Side-chain replacements in a minibinder against a DinB-like protein

The target was a DinB-like domain-containing protein from Exiguobacterium, possibly a single domain of it, with this sequence: MMDNLFAFYLQELNHYRPDELIHHLDHDTWSISQMYDHLIMVSHEYLDEVEACQFAPVTESGKSPFGEQLFAAGAFPATPIRLPDAMNAPPDETDQVERLRSRWRQLMDRHATLATIAQSTASDQKTRHGGIGWLNAAEWYALVSYHLAHHQHQKRRLDAALANRT

The starting design was a minibinder of 87 residues: SSRRKRRLVNRILFKFLRFLKWVFGDYRDNPDAFPINAEELADLIEALVDGPNEETIQKVKNYFSGLPPDIVELIVPILIEIIKELQ

Co-folded model of the target and the binder:
């Protein structure tokens, strides 16, 4: 399942022309390449926390009530919220698919390498997520997959917008 | 004191918006996405700072009524905790 989702996003890069990678439906909508940059950057941030847990102190502190619900569901909420413009710096953009493919393969390699660390790091060594609470290495690692799955609906919308373009 | 309250309200607002960003992400490409208006939310926060009570809490819940009720019941207490933390 996990490998299928990474492979899915990688395979999808075969289908975009350079102008499609940087196309914006409107001023407030990300391009495909910006969505990929966001996925890559956030995934690496979560994997950084997986590594950080190895050196984190033991704590009895746990997930927030929201974090408990998120992990019980195994998914980020599907509820669509649009934040004020001032809260967002846009993700980086590129019309060069090979840059995204290279970065995606690097992410896949890192994710595979850290699987053992995520499993073996003590479950009471934790770092803090501001909204989800204190997470151990396995929990941070799981967020990568939850986040990739979460953005599939965004990708479907962007793809539909590209298909309607004439 | 009015200037101090405005600074407090802005700190609360940005901390809560950061929480929303981390948990929900940003659905800019979704026309059905619930749009957060920073000025309206700041006014609601100011009312809560002046007095967290049944009326002011209900006004916040009403603002978010376009969201699923179970989501509203999850995020409103987090806003209250942020207010308590920063006061």
């Amino acid at each position: 399942m996990m490998d299928n989702l990474f492979a899915f996003y990688l395979q999808e890069l075969n289908h975009y022309r350079p102008d499609e990678l940087i196309h914006h439906l409107d001023h407030d909508t990300w391009s495909i390449s910006q969505m990929y940059d966001h996925l890559i950057m956030v995934s690496h941030e979560y994997l950084d926390e997986v590594e950080a847990c190895q050196f984190a102190p033991v704590t009895e502190s746990g997930k927030s009530p929201f974090g408990e619900q998120l992990f019980a569901a195994g998914a980020f909420p599907a509820t669509p919220i649009r934040l004020p413009d001032a809260m967002n710096a846009p993700p980086d953009e590129t019309d060069q698919v090979e840059r995204l493919r290279s970065r995606w393969r690097q992410l896949m390699d890192r994710h595979a390498t850290l699987a053992t660390i995520a499993q073996s790091t003590a479950s009471d060594q934790k770092t803090r997520h501001g909204g989800i609470g204190w997470l151990n290495a396995a929990e941070w690692y799981a967020l990568v997959s939850y986040h990739l799955a979460h953005h599939q609906h965004q990708k479907r919308r962007l793809d539909a917008a590209l298909a309607n373009r004439t | 004191s009015s200037r101090r309250k405005r600074r407090l309200v802005n700190r609360i607002l940005f901390k809560f918006l950061r929480f929303l960003k981390w948990v929900f992400g940003d659905y800019r490409d979704n026309p059905d996405a619930f749009p957060i208006n920073a000025e309206e939310l700041a006014d609601l926060i100011e009312a809560l700072v002046d007095g967290p009570n049944e009326e002011t809490i209900q006004k916040v819940k009403n603002y978010f009524s376009g969201l699923p009720p179970d989501i509203v019941e999850l995020i409103v207490p987090i806003l209250i905790e942020i207010i308590k933390e920063l006061q």

The site ran along a target loop from Phe76 to Pro84 and on to Met87 and Asn88. It also took in a helical patch around Phe66, a second loop from Arg128 to Ile132, and a helix bearing His150 and Arg157. All structures were computed, so every effect on binding is a prediction and not a measurement. The starting design could not be placed reliably on the target. Each variant was made from, and compared with, the best design up to that point, called the working design.

The first variant, N30E, altered a binder loop residue whose contacts could not yet be assigned. Predicted binding stayed about the same, and Asn30 was retained. Glu30 formed a salt bridge with target Arg157 and a backbone hydrogen bond to Arg82, but these brought no clear advantage.

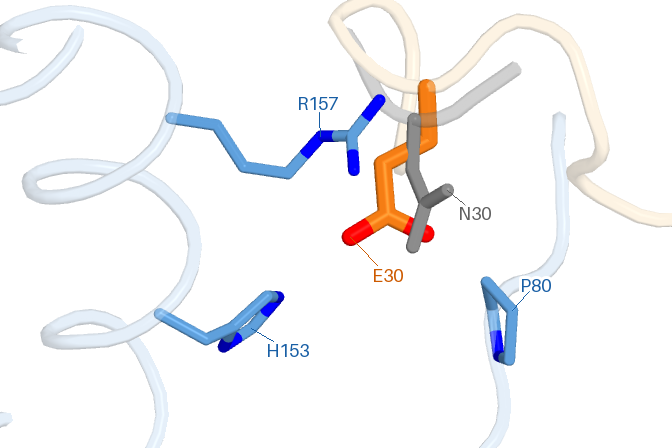
N30E near target Pro80, His153 and Arg157, with the old side chain in gray, the new one in orange and target residues in blue. These views use one predicted model apiece and draw its polar contacts as dashes; only those that persist from model to model count as bonds in the text.

R18M replaced an arginine in the binder's first helix, likewise without assignable contacts. It was expected to help and was carried forward. Met18 lay against target Met87, which suggests that a flexible, nonpolar side chain suited this patch better than a charged one.

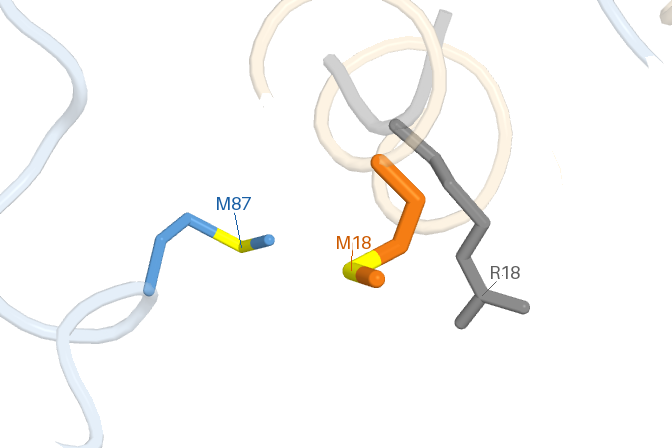
R18M beside target Met87.

In the same helix, V23Y replaced a valine that rested on target Phe66 and Pro77. The replacement was expected to hurt and was set aside. The binder no longer had a dependable placement, perhaps because tyrosine was too bulky for the hydrophobic space that valine had occupied.

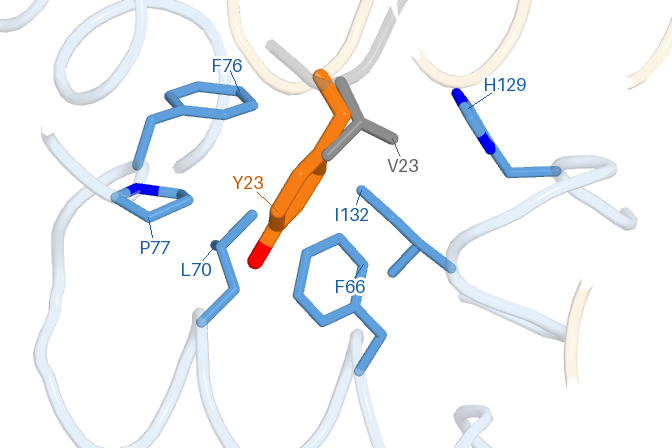
V23Y among target Phe66, Phe76, Pro77 and Ile132.

I71L changed a residue of the fourth helix that only grazed target Pro77 and Thr79. Expected to help, it joined the working design. Leu71 packed against Thr79, while binder Ile75 and Ile78 gained contact with target Phe66. Binder Phe24 left Thr79 and gained a backbone hydrogen bond to target His150. The different branching of leucine may have let the helix settle more closely.

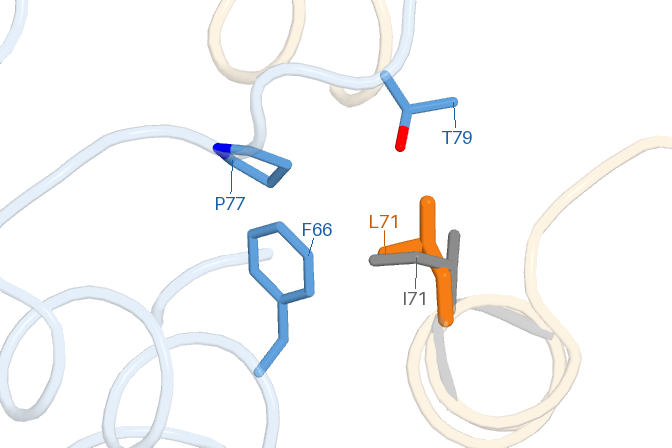
I71L with target Phe66, Pro77 and Thr79.

Y27D replaced a loop tyrosine that touched target Pro80 and His150 and shared a main-chain hydrogen bond with Ile81. Little change in binding was predicted, so Tyr27 stayed. Asp27 kept the Pro80 and Ile81 contacts and formed a salt bridge with target Arg157, which possibly just offset the loss of ring packing on His150.

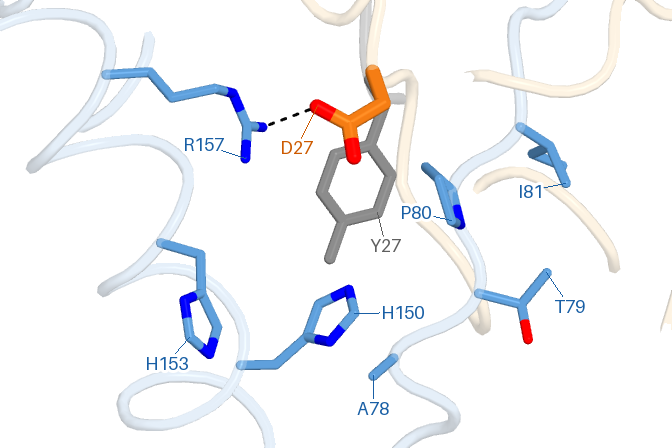
Y27D with target Pro80, Ile81, His150 and Arg157.

W22L removed a first-helix tryptophan that lay against target Tyr46 and His129. This was expected to hurt, and it was not adopted. Leu22 made only glancing contact with target Val42, Glu45, Tyr46 and Phe76, apparently giving up the His129 interaction with little in return.

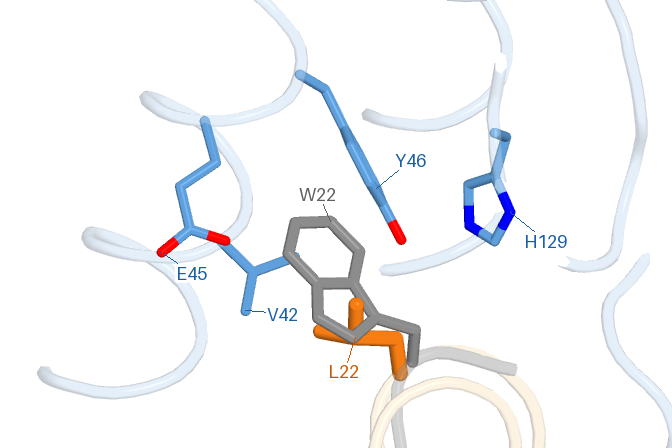
W22L near target Val42, Glu45, Tyr46 and His129.

The next variant was F19N+F24M+E85D. In the first helix, Phe19 touched target Phe66 and Gly131, and Phe24 touched Phe66, Pro77 and Ile81 besides bonding to His150. In the fourth, Glu85 paired with target Arg128. The combination was expected to hurt and was dropped. Asn19 met Gly130 and hydrogen-bonded to the Gly131 backbone but left Phe66, Met24 kept its packing partners without the His150 bond, and Asp85 preserved the salt bridge. Losing two aromatic rings was a plausible cause, although no replacement was tested alone.

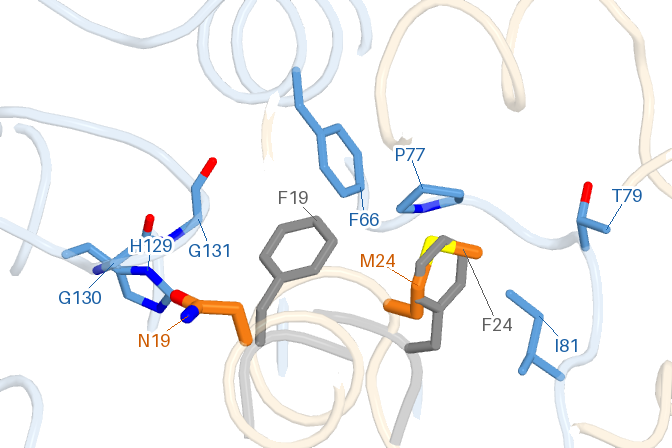
F19N+F24M with target Phe66, Pro77, Ile81, Gly130 and Gly131.

F24V+R28K+I75L changed Phe24 again, together with loop residue Arg28, which contacted target Asp28 and Arg82 and formed a salt bridge with Asp85, and fourth-helix Ile75, which rested on target Phe66. The set was expected to hurt greatly and was discarded. No reliable binding arrangement remained, so the damage could not be traced to one position.

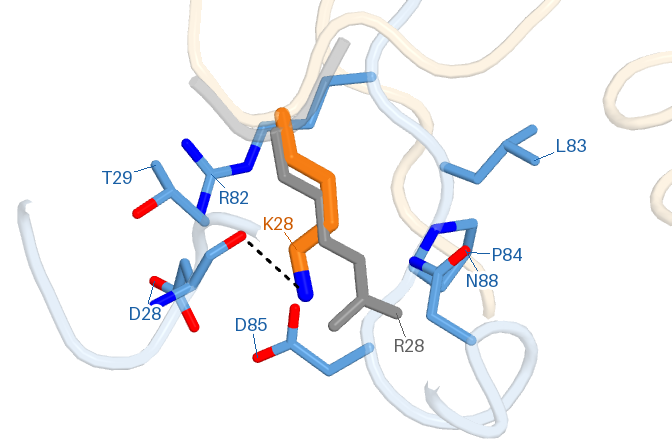
R28K near target Asp28, Arg82, Asp85 and Asn88.

L74Y replaced a fourth-helix leucine seated on target Pro65, Phe66 and Gln69. Leu74 was retained, as the replacement was expected to hurt severely. Tyr74 touched the same residues and added a hydrogen bond to Gln69, but binder Ile75 lost its contact with Phe66. The larger ring may have propped the helix away from this patch.

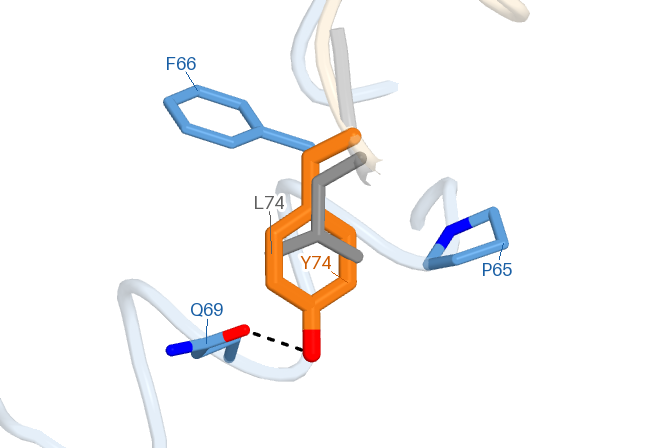
L74Y against target Pro65, Phe66 and Gln69.

F34W enlarged a loop residue whose main chain hydrogen-bonded to the backbone of target Pro80 and Arg82. It was expected to hurt and was not kept. Trp34 preserved those bonds, but binder Tyr27 lost its backbone bond to target Ile81, and binder Asp26 its packing on Leu83. The added bulk probably disturbed the adjoining loop.

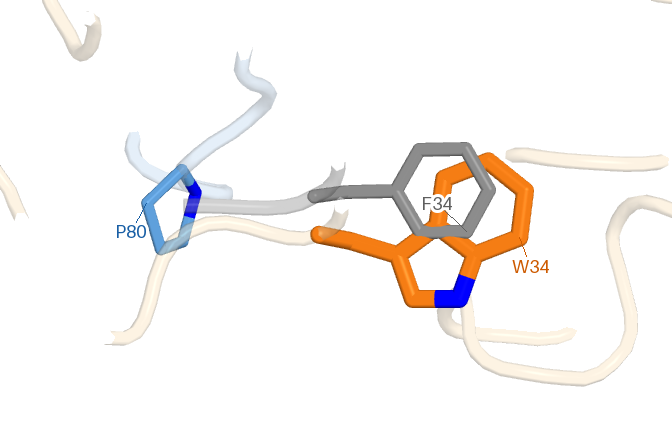
F34W beside target Pro80.

Y27W returned to the tyrosine on target Pro80 and His150. The predicted effect was neutral, leaving the working design unchanged. Trp27 spread further, onto target Ala78, Ile81 and His153, while binder Asp26 lost a hydrogen bond to Asn88. A broader contact at this position was evidently not enough in itself.

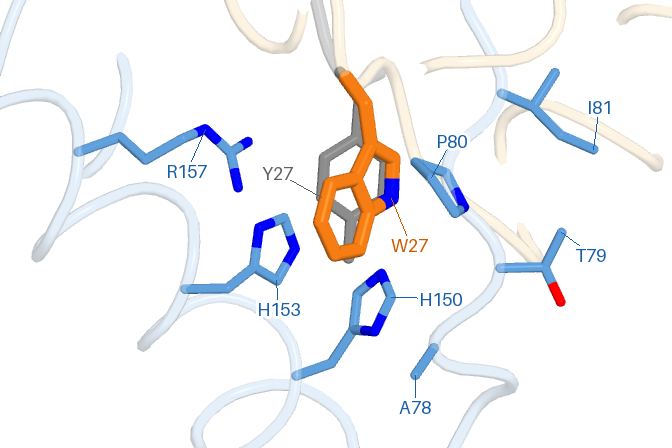
Y27W with target Ala78, Pro80, Ile81, His150 and His153.

N30D put a charge on the loop asparagine, which now leaned on target Arg157. It was expected to hurt substantially and was rejected. Asp30 kept that contact and added packing on target Pro80 and a backbone hydrogen bond to Arg82. Elsewhere, binder Asp26 lost its bond to Asn88 and binder Glu85 its salt bridge with Arg128. These losses may have contributed, but the local contacts did not explain so large an effect.

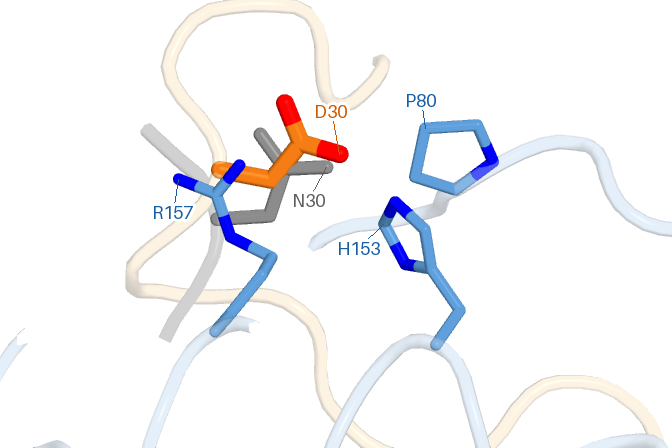
N30D near target Pro80, His153 and Arg157.

W22S+N30S+D32N changed the tryptophan on target Tyr46 and His129, the asparagine on Arg157, and a loop aspartate with no lasting target contact. Together they were expected to help, and all three entered the working design. Ser22 hydrogen-bonded to His129, Ser30 touched target Pro80, and Asn32 just brushed it. Unlike leucine, serine may have offered His129 a useful polar partner, though its share of the gain could not be separated.

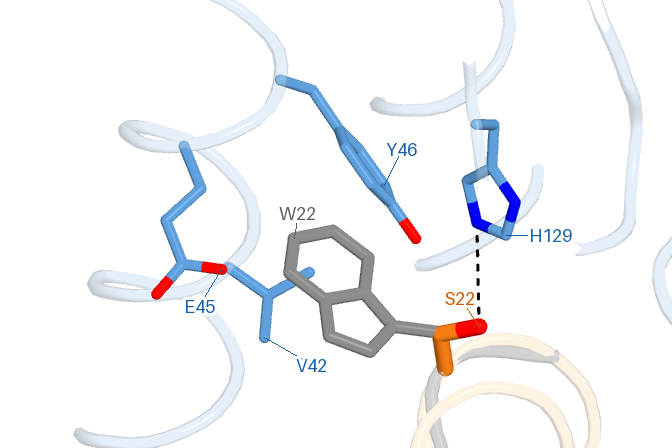
W22S near target Tyr46 and His129.

F34V shortened the loop residue paired with the backbone of target Pro80 and Arg82. It was expected neither to help nor to hurt, and Phe34 remained. Val34 kept both bonds, as fits an interaction made through the main chain. Binder Arg28 gained a hydrogen bond to target Leu83 but approached the like charge of Arg82, and binder Val23, Ala33 and Leu67 lost some packing, so the changes may have cancelled.

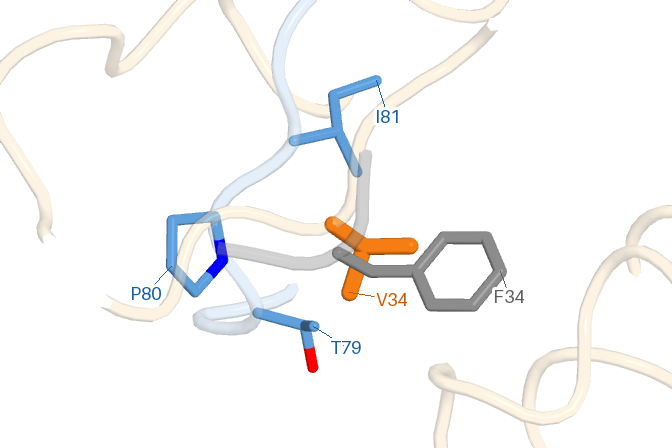
F34V with target Thr79, Pro80 and Ile81.

Y27D was then tried in the updated working design, where Tyr27 touched only target Pro80. This time it was expected to help and was adopted. Asp27 stayed on Pro80, restored the main-chain bond with target Ile81 and made a further hydrogen bond to that backbone. Tyrosine had held the main-chain bond in the earlier comparison, which may be why aspartate had more to offer here.

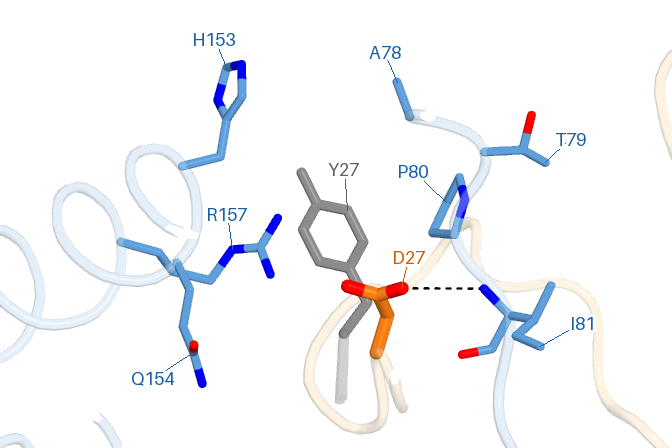
Y27D with target Pro80, Ile81, Gln154 and Arg157.

D27E+V76A+I78V lengthened that aspartate and trimmed two fourth-helix residues: Val76, which had no persistent target contact, and Ile78, which rested on target Phe66 and Gly131. The variant was expected to hurt markedly and went no further. Glu27 reached target His150, His153 and Arg157 with polar interactions, but Val78 scarcely met its partners, binder Leu71 lost Phe66 and binder Leu74 lost Pro65. Looser helix packing may have outweighed the new bonds, although the replacements were not separated.

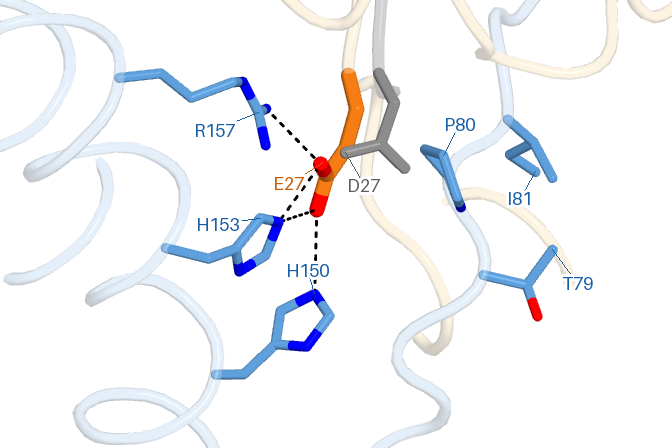
D27E with target Pro80, Ile81, His150, His153 and Arg157.

F34V was repeated with Asp27 in place, Phe34 still being paired with target Pro80 and Arg82. Now the replacement was expected to help, and it was kept. Val34 held the same backbone bonds, while binder Ile36 gained contact with target Ile81 and binder Leu67 with Thr79. The smaller side chain perhaps let its neighbors settle once position 27 had changed.

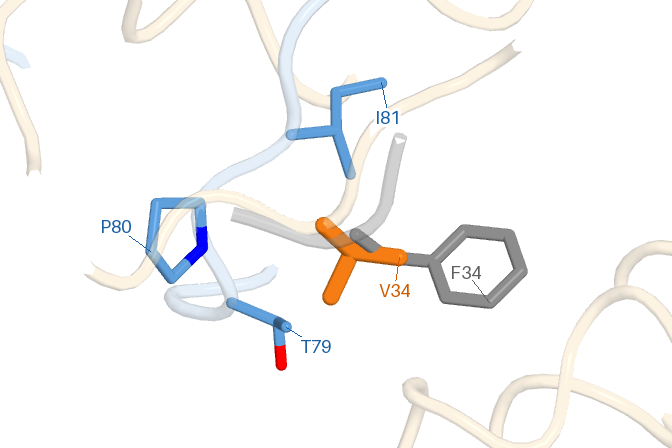
F34V beside target Thr79, Pro80 and Ile81.

The best design overall carried R18M+W22S+Y27D+N30S+D32N+F34V+I71L. It had a confidently modeled interface and was predicted to bind far better than the starting design.

Its sequence was: SSRRKRRLVNRILFKFLMFLKSVFGDDRDSPNAVPINAEELADLIEALVDGPNEETIQKVKNYFSGLPPDLVELIVPILIEIIKELQ

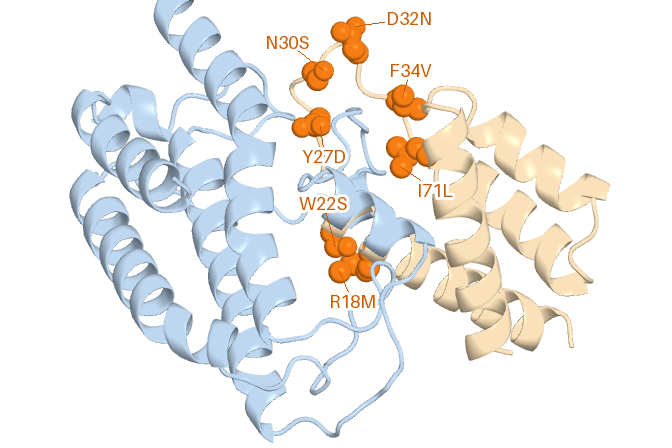
The final complex, with the target in pale blue, the binder in pale orange and side chains that differ from the start as orange spheres.

Overall, the predictions favored nonpolar cover of the region around target Phe66 and Pro77 by binder Phe19, Val23, Phe24, Leu71, Leu74, Ile75 and Ile78, with Met18 joining Phe14 and Leu17 on target Met87. They also favored main-chain pairing of binder positions 27, 34 and 36 with target Pro80 to Arg82. Compact side chains suited this loop, although Asp27 gained its advantage only after Ser22, Ser30 and Asn32 had arrived as a group, and Val34 only after Asp27. Salt bridges completed the modeled interface, from binder Asp27 and Asp29 to target Arg157, from Arg28 to target Asp85, and from Glu85 to target Arg128. The predictions disfavored tyrosine at binder positions 23 and 74, tryptophan at 34, leucine at 22, aspartate at 30, and the combinations that removed the rings at 19 or 24 or shortened Ile78. Added hydrogen bonds did not rescue variants that gave up packing on target Phe66.